Scientist: A tyrosine surrounded by acidic side chains marks this site on our target, apoptosis-associated speck-like protein containing a CARD, from Eupercaria.

The target sequence is: MAPKTAKQLIKGALANLSKENFEKFRDELLDREEEPQVNRNQVEDKTYIVVTDVLVSTFTETGAPAVVAELLKQIGCNNDGEKLEKEISGQSSNPGSSDTVRPSAGAEGGCTGAHFVDKHFVELISRVNGIPSILDELLYKKVITQEAYDEILATPTKSDRMRKLLSGPLRSAGPQGKEVFYQILERTDPYLVEELKKKK

The starting 86-residue minibinder is: SKLEKLKKEFKRLFEKFSSKFSSKESYLFRRILKYFKRGEFKLAQFLLKQAGKYYPKSEEDYDEYYAARRALRRVIEEKKELEAAQ

The predicted pose of the binder on its target:
Amino acid sequence: MAPKTAKQLIKGALANLSKENFEKFRDELLDREEEPQVNRNQVEDKTYIVVTDVLVSTFTETGAPAVVAELLKQIGCNNDGEKLEKEISGQSSNPGSSDTVRPSAGAEGGCTGAHFVDKHFVELISRVNGIPSILDELLYKKVITQEAYDEILATPTKSDRMRKLLSGPLRSAGPQGKEVFYQILERTDPYLVEELKKKK
Amino acid sequence: SKLEKLKKEFKRLFEKFSSKFSSKESYLFRRILKYFKRGEFKLAQFLLKQAGKYYPKSEEDYDEYYAARRALRRVIEEKKELEAAQ
Repeated sequence: MAPKTAKQLIKGALANLSKENFEKFRDELLDREEEPQVNRNQVEDKTYIVVTDVLVSTFTETGAPAVVAELLKQIGCNNDGEKLEKEISGQSSNPGSSDTVRPSAGAEGGCTGAHFVDKHFVELISRVNGIPSILDELLYKKVITQEAYDEILATPTKSDRMRKLLSGPLRSAGPQGKEVFYQILERTDPYLVEELKKKK
Repeated sequence: SKLEKLKKEFKRLFEKFSSKFSSKESYLFRRILKYFKRGEFKLAQFLLKQAGKYYPKSEEDYDEYYAARRALRRVIEEKKELEAAQ
């Protein structure tokens, strides 16, 4: 029996969705951060048949089924997403290029923040405020993982939160991650940063 | 302006969704609104997507959540259009 095409697999999966779940699927599709992106006019008020065509043309035959499975899981349709994943696996592995590109700090050779963080380790532990906001931005810029974010927020004291951040995930993120932290701190507490830079 | 009308609509819908949750949960929602008011719409969107993993439970919660999500998307789209015109 011939293997089903990506279009056939996707169409079947989307045809099974309730009206409400299909609307949620479109909303998650439109809010994807990764390229390539789908424009609202391509999928708004379109049938699942048209949306299937848009998915395949946008993500290609090889990439589209994995994207659809991911979106189905995001809207709570885990059984449908797993079913599609199993159908994909049964037809040979696609090259799942999940290039997790490290967030570029936007500046080449950004070692100033790494030096600052390493030099002022003790002062940062005691004096940095607003740690939840710093963690939000670090997570968004992919400097820290969701697991690290959750663990640090669960920590009771301000100094323990900062110590965990500096000694664990920020250390593991290396100079680029420390530069992102420095830039966040420079924007949010410039007086502290200026004061500490004047020391030595 | 069109951007300011869209921002007002997001705030209305976000408050409708978020006001039903406890004060512990309100820390995240207050930060989302803070980022939105500062014009950090993508960060606000990112955190609102994260909230969708944990907070909506009922069909009404999800309806309000996605209404807020769609309103924020409209703000981001309009901001992009204004920047492209410059």

Colleague: Every structure and change in binding here comes from computation, not measurement.

Scientist: The binder's Gln50 hydrogen-bonds to target Gln146, while its Tyr66 lies against target Lys24 and Asp27 and hydrogen-bonds to Glu28. What does Q50V/Y66F do?

Colleague: Predicted binding hardly changes, so the starting design remains the current lead. Both hydrogen bonds go, but Phe66 still touches Lys24, and a new bond from binder Tyr54 to target Asp150 may compensate.

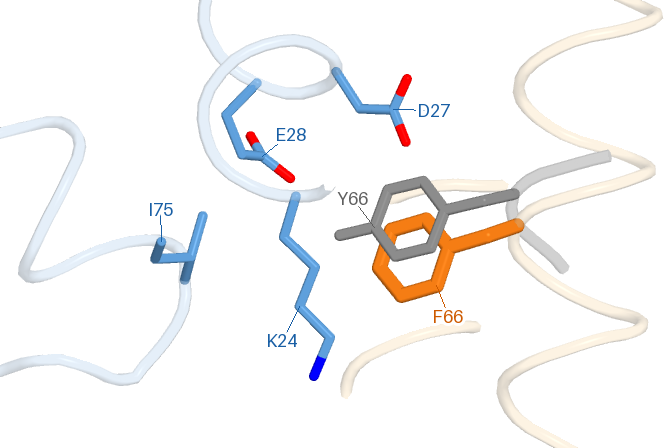
Y66F is shown with the old side chain gray, the new one orange, and target Lys24, Asp27, Glu28 and Ile75 blue. Dashes in these pictures mark polar contacts in a single prediction; a bond that most other predictions lack is treated as absent in the text.

Scientist: And E59N? Binder Glu59, in helix 4, sits near the target's similarly charged Glu20.

Colleague: No real difference is expected. Asn59 makes no lasting contact, and the repulsion it removes is probably minor.

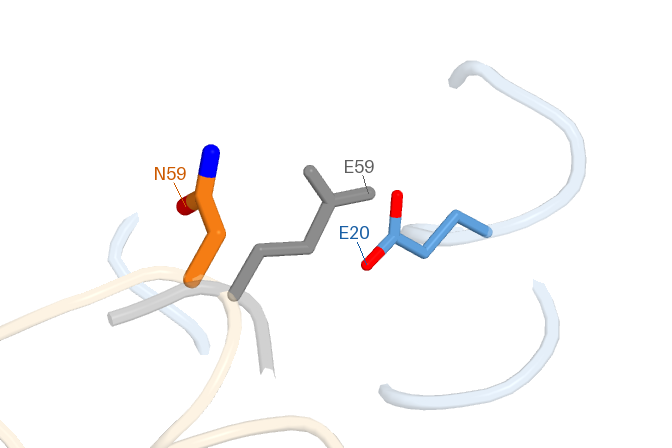
E59N appears with target Glu20.

Scientist: What about A44V/E77R/K80R? Ala44 has no stable target partner, Glu77 forms a salt bridge with target Arg40, and Lys80 grazes target Gln37.

Colleague: That variant is expected to hurt. Arg80 hydrogen-bonds to Gln37, but the Arg40 bridge disappears, a plausible cause that this combination cannot isolate.

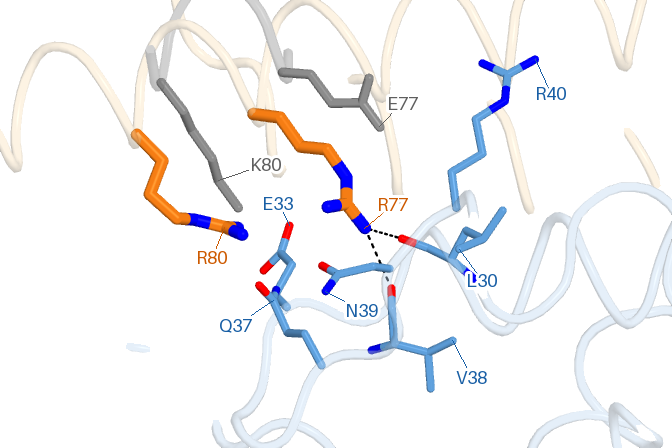
E77R/K80R appears with target Leu30, Glu33, Gln37, Val38, Asn39 and Arg40.

Scientist: Take R31N/L43F/R70H. Arg31 contacts target Pro132, Asp136 and Tyr149, Leu43 rests on target Glu137 and Tyr140, and Arg70 pairs with target Asp27.

Colleague: It is expected to hurt badly, and no reliable binding arrangement emerges. Removing two salt-bridging arginines from an acidic interface may be responsible.

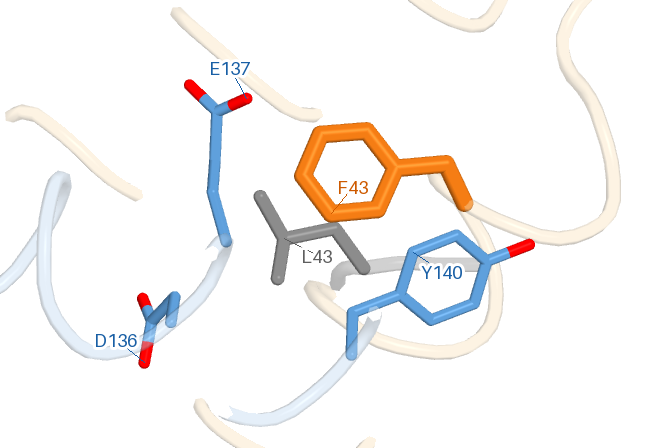
L43F appears with target Asp136, Glu137 and Tyr140.

Scientist: How does L47A/Y62L/Y66K fare? Leu47 touches target Asp136, Tyr62 brushes target Lys24, and Tyr66 covers target Lys24, Asp27 and Glu28.

Colleague: These replacements are expected to hurt. The binder shifts and none of the new residues holds a contact, suggesting a cost from lost packing.

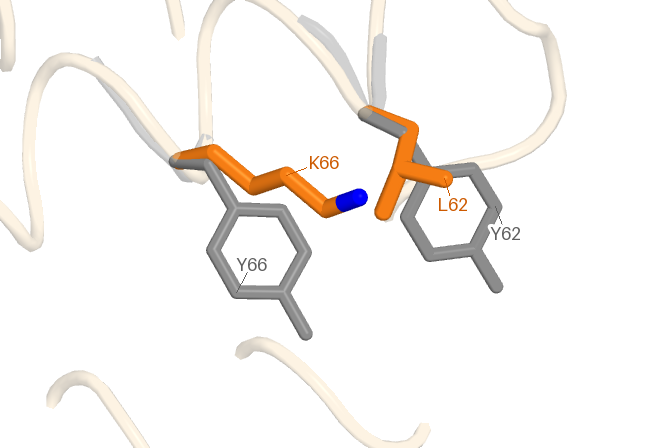
Y62L/Y66K is shown with the old binder overlaid on the new pose.

Scientist: And Q45H/L47Y, in helix 3? Gln45 hydrogen-bonds to target Asp31, and Leu47 lies against target Asp136.

Colleague: The pair is expected to hurt severely, leaving the binder's placement uncertain. Tyrosine may be too bulky there, though either replacement could be responsible.

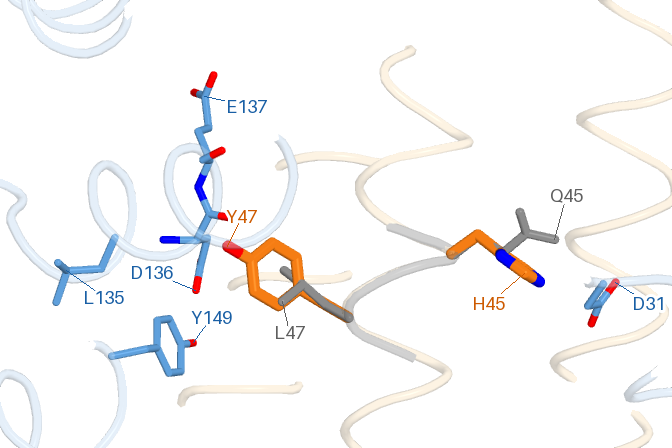
Q45H/L47Y is overlaid on the earlier pose, with target Asp31, Leu135, Asp136, Glu137 and Tyr149.

Scientist: What if E59R reverses the charge facing target Glu20?

Colleague: Predicted binding stays about level. Arg59 does bridge to Glu20, but a charge pair may barely repay the cost of displacing water. Neither replacement at this position is kept.

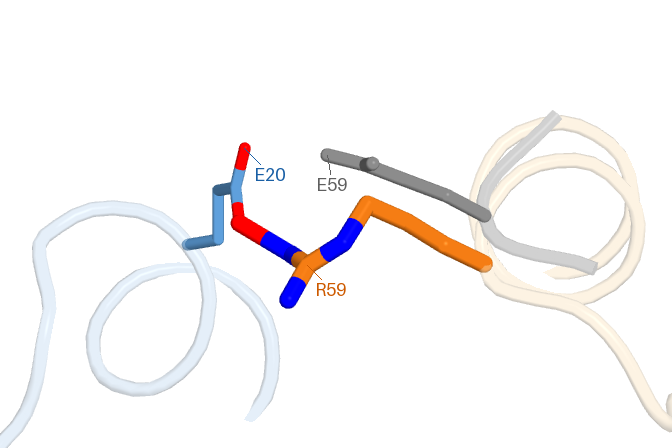
E59R appears with target Glu20.

Scientist: Binder Phe46 rests against target Leu139 and Tyr140. What happens with F46M?

Colleague: It is expected to hurt. Met46 reaches both residues and target Asp136 too, so touching more is not enough. A flat, rigid ring probably suits this hydrophobic patch better than a flexible chain.

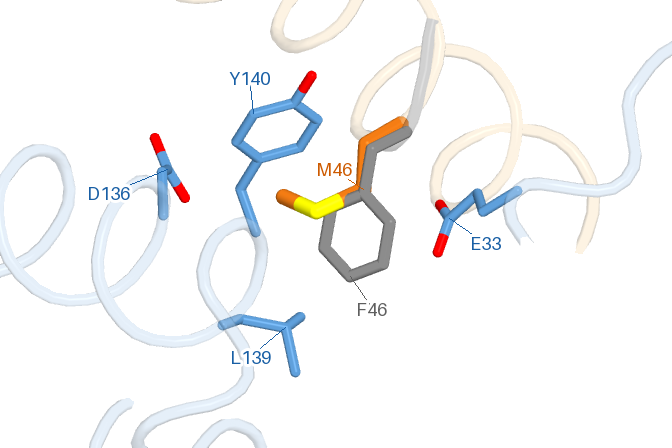
F46M appears with target Glu33, Asp136, Leu139 and Tyr140.

Scientist: Consider Y66L/R70K/R73Y. All three original residues touch target Asp27, and Arg73 also reaches target Leu30 and Asp31.

Colleague: Together they are expected to hurt. The binder moves, all three positions disengage, and binder Arg69 loses its bridge to target Glu28. This acidic stretch seems to favor the original tyrosine and arginines.

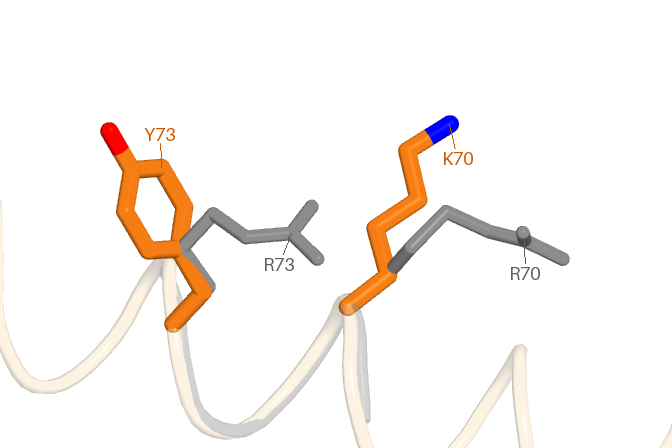
R70K/R73Y is shown with the old binder overlaid on the new pose.

Scientist: What of L43M/K49Y? Leu43 meets target Glu137 and Tyr140, and Lys49 hydrogen-bonds to the backbone of target Asp31.

Colleague: This is expected to hurt greatly. Met43 keeps those neighbors and adds target Asp136, but Tyr49 finds no partner. Binder Gln45 and Tyr35 also lose their bonds to Asp31 and Asp136, so disrupted hydrogen bonding may contribute.

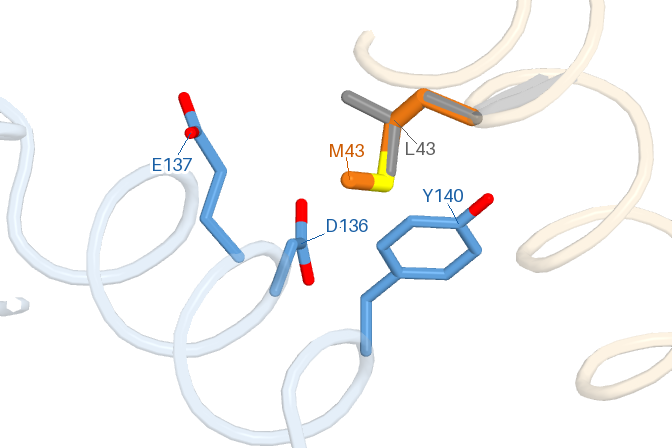
L43M appears with target Asp136, Glu137 and Tyr140, the old binder overlaid on the new pose.

Scientist: And R31W/F46K/Y66W? Arg31 bridges to target Asp136, Phe46 covers target Leu139 and Tyr140, and Tyr66 bonds to target Glu28.

Colleague: The variant is expected to hurt sharply, and it yields no trustworthy pose. Losing a salt bridge while putting charge on a hydrophobic patch could explain that.

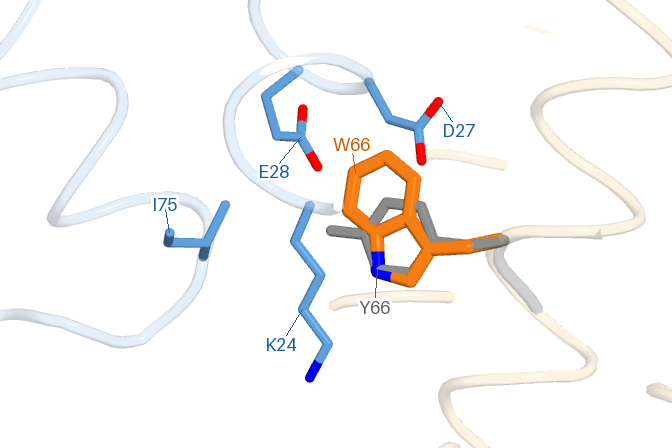
Y66W is overlaid on the earlier pose, with target Lys24, Asp27, Glu28 and Ile75.

Scientist: How about Q50R, where the glutamine hydrogen-bonds to target Gln146?

Colleague: That is expected to help, and it becomes the current lead. Arg50 keeps the bond and adds a salt bridge to target Glu33. Its length and positive charge probably let it serve both partners.

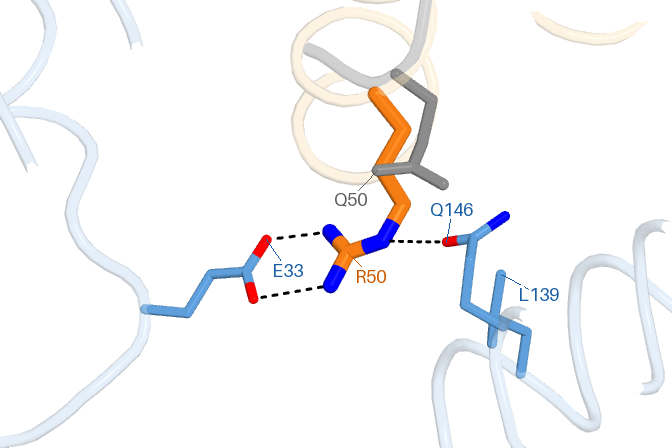
Q50R appears with target Glu33, Leu139 and Gln146.

Scientist: What does K34E/Y62E/D63K do to that lead? Lys34 skims target Ser133, Tyr62 skims target Lys24, and Asp63 has no regular partner.

Colleague: The trio is expected to help, and all three carry forward. Glu62 lies along Lys24 and forms a salt bridge, while Glu34 and Lys63 make no lasting contact. The bridge is a plausible reason, but its share is not isolated.

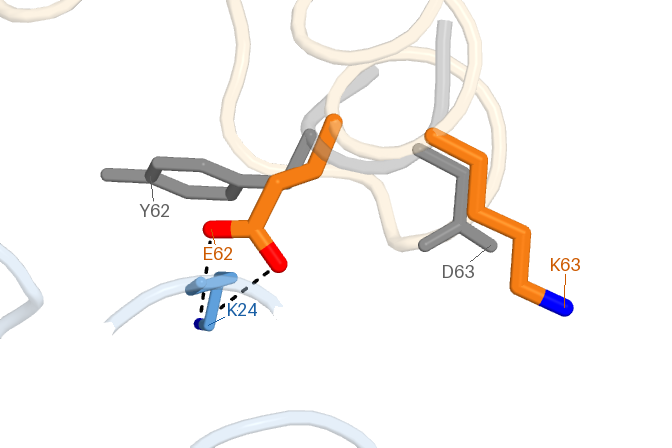
Y62E/D63K appears with target Lys24.

Scientist: And E77R alone, replacing the glutamate paired with target Arg40?

Colleague: By itself it is expected to hurt. Arg77 hydrogen-bonds to the backbone of target Leu30 and Val38, apparently a poor exchange for the salt bridge. That fits the earlier variant containing E77R.

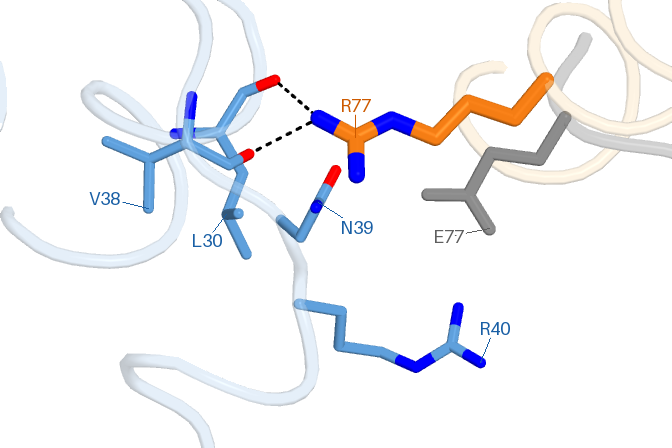
E77R appears with target Leu30, Val38, Asn39 and Arg40.

Scientist: Take F46V/L47Y/R50L. Phe46 now touches target Glu33, Leu139 and Tyr140, Leu47 meets target Asp136, and Arg50 links target Glu33 and Gln146.

Colleague: Those are expected to hurt. The binder repositions, Val46 only grazes Glu33, and the other two lose contact. Binder Arg31 also loses partners, suggesting that helix 3 helps seat the neighboring helix.

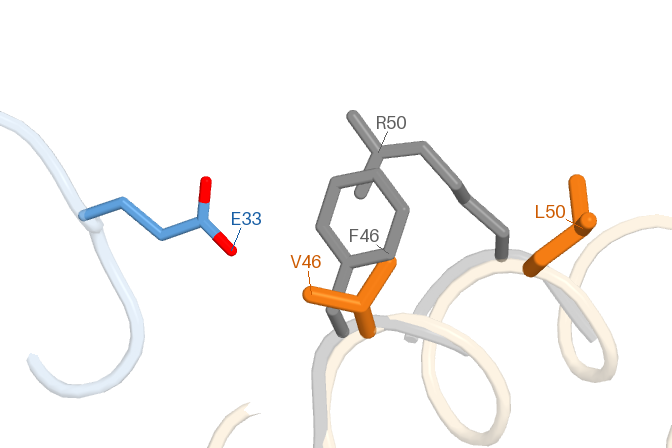
F46V/R50L appears with target Glu33, the old binder overlaid on the new pose.

Scientist: What about E25A/Y65D? Neither Glu25 nor Tyr65 consistently touches the target.

Colleague: The pair is expected to help and joins the current lead. Neither new residue engages the target either. Binder Tyr54 gains contacts with target Gln146 and Asp150 while binder Gln45 loses its bond to target Asp31, but direct contacts do not explain the result.

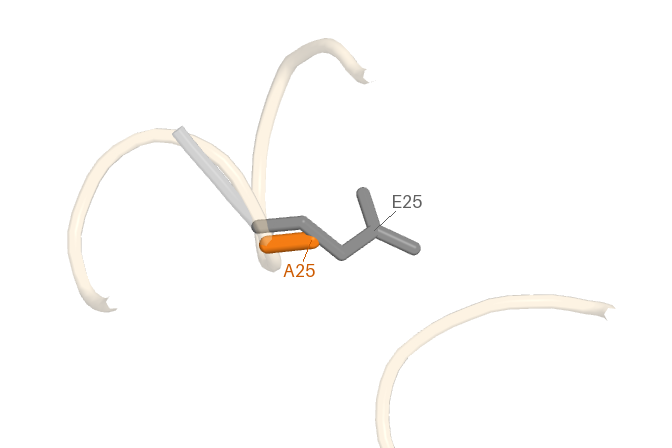
E25A is shown with no target residue close enough to draw.

Scientist: Binder Tyr35, in helix 2, leans on target Asp136 and hydrogen-bonds to it. How does Y35L fare?

Colleague: It is expected to hurt. Leu35 scarcely reaches Asp136 and has no hydroxyl to offer its carboxylate, which probably outweighs contacts gained elsewhere.

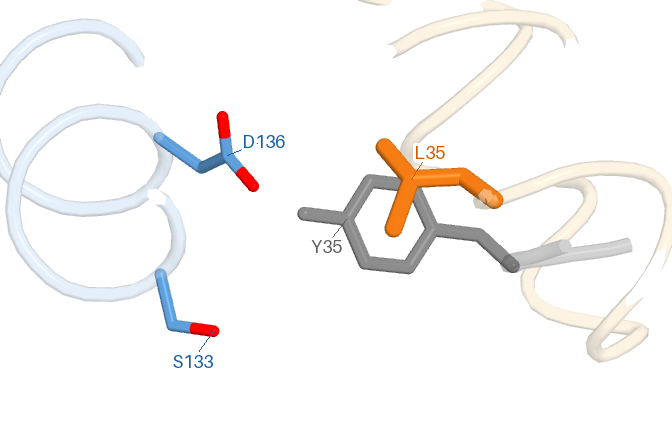
Y35L appears with target Ser133 and Asp136.

Scientist: And A25E/A44V/E62Y? Neither alanine has a stable target contact, while Glu62 bridges to target Lys24 near Glu20.

Colleague: That is expected to hurt a great deal. None of the new residues engages the target, and binder Lys53 loses its bridge to target Asp150. Losing the Glu62 pairing may matter, although binder Glu59 takes up Lys24 and the other replacements could contribute.

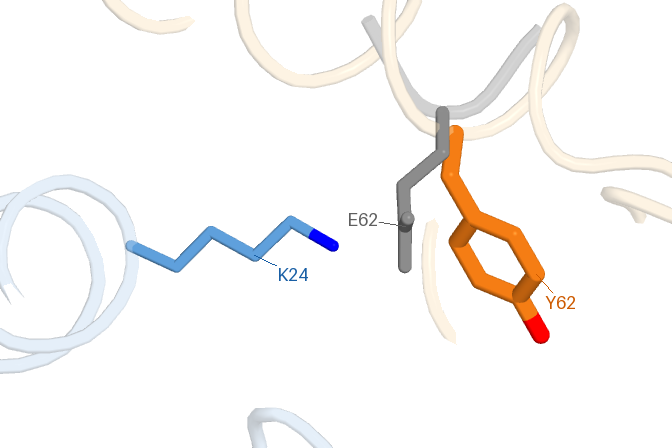
E62Y appears with target Lys24.

Scientist: Which design comes out best overall?

Colleague: The one carrying E25A/K34E/Q50R/Y62E/D63K/Y65D. It is predicted to bind far better than the start, with a confidently modelled interface.

Its sequence is: SKLEKLKKEFKRLFEKFSSKFSSKASYLFRRILEYFKRGEFKLAQFLLKRAGKYYPKSEEDEKEDYAARRALRRVIEEKKELEAAQ

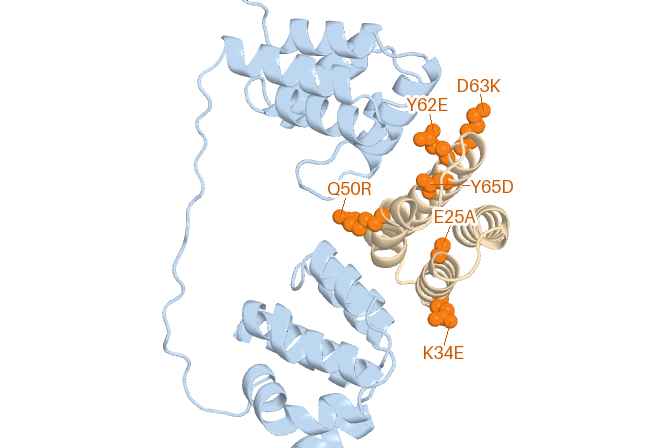
The whole final complex shows the target in pale blue, the binder in pale orange, and side chains that differ from the start as orange spheres.

Scientist: So what does this target want from a binder?

Colleague: The predictions favor matched charges around a small hydrophobic patch. Single replacements give the clearest evidence: aromatic Phe46 on target Leu139 and Tyr140, Tyr35 bonding to target Asp136, positive Arg50 at target Glu33, and negative Glu77 at target Arg40.

Combined variants suggest, less firmly, keeping the binder's Leu43, Leu47, Lys49 and Tyr66, with Arg31 at target Asp136 and Glu62 at target Lys24. In the modelled complex, binder Arg69, Arg70 and Arg73 cover the target's acidic Asp27, Glu28 and Asp31, whereas charge at binder position 59 seems to matter little.

The predictions disfavor arginine at binder position 77, methionine at 46, leucine at 35, and combinations that put tyrosine at 47 or strip the arginines facing the target's acidic residues.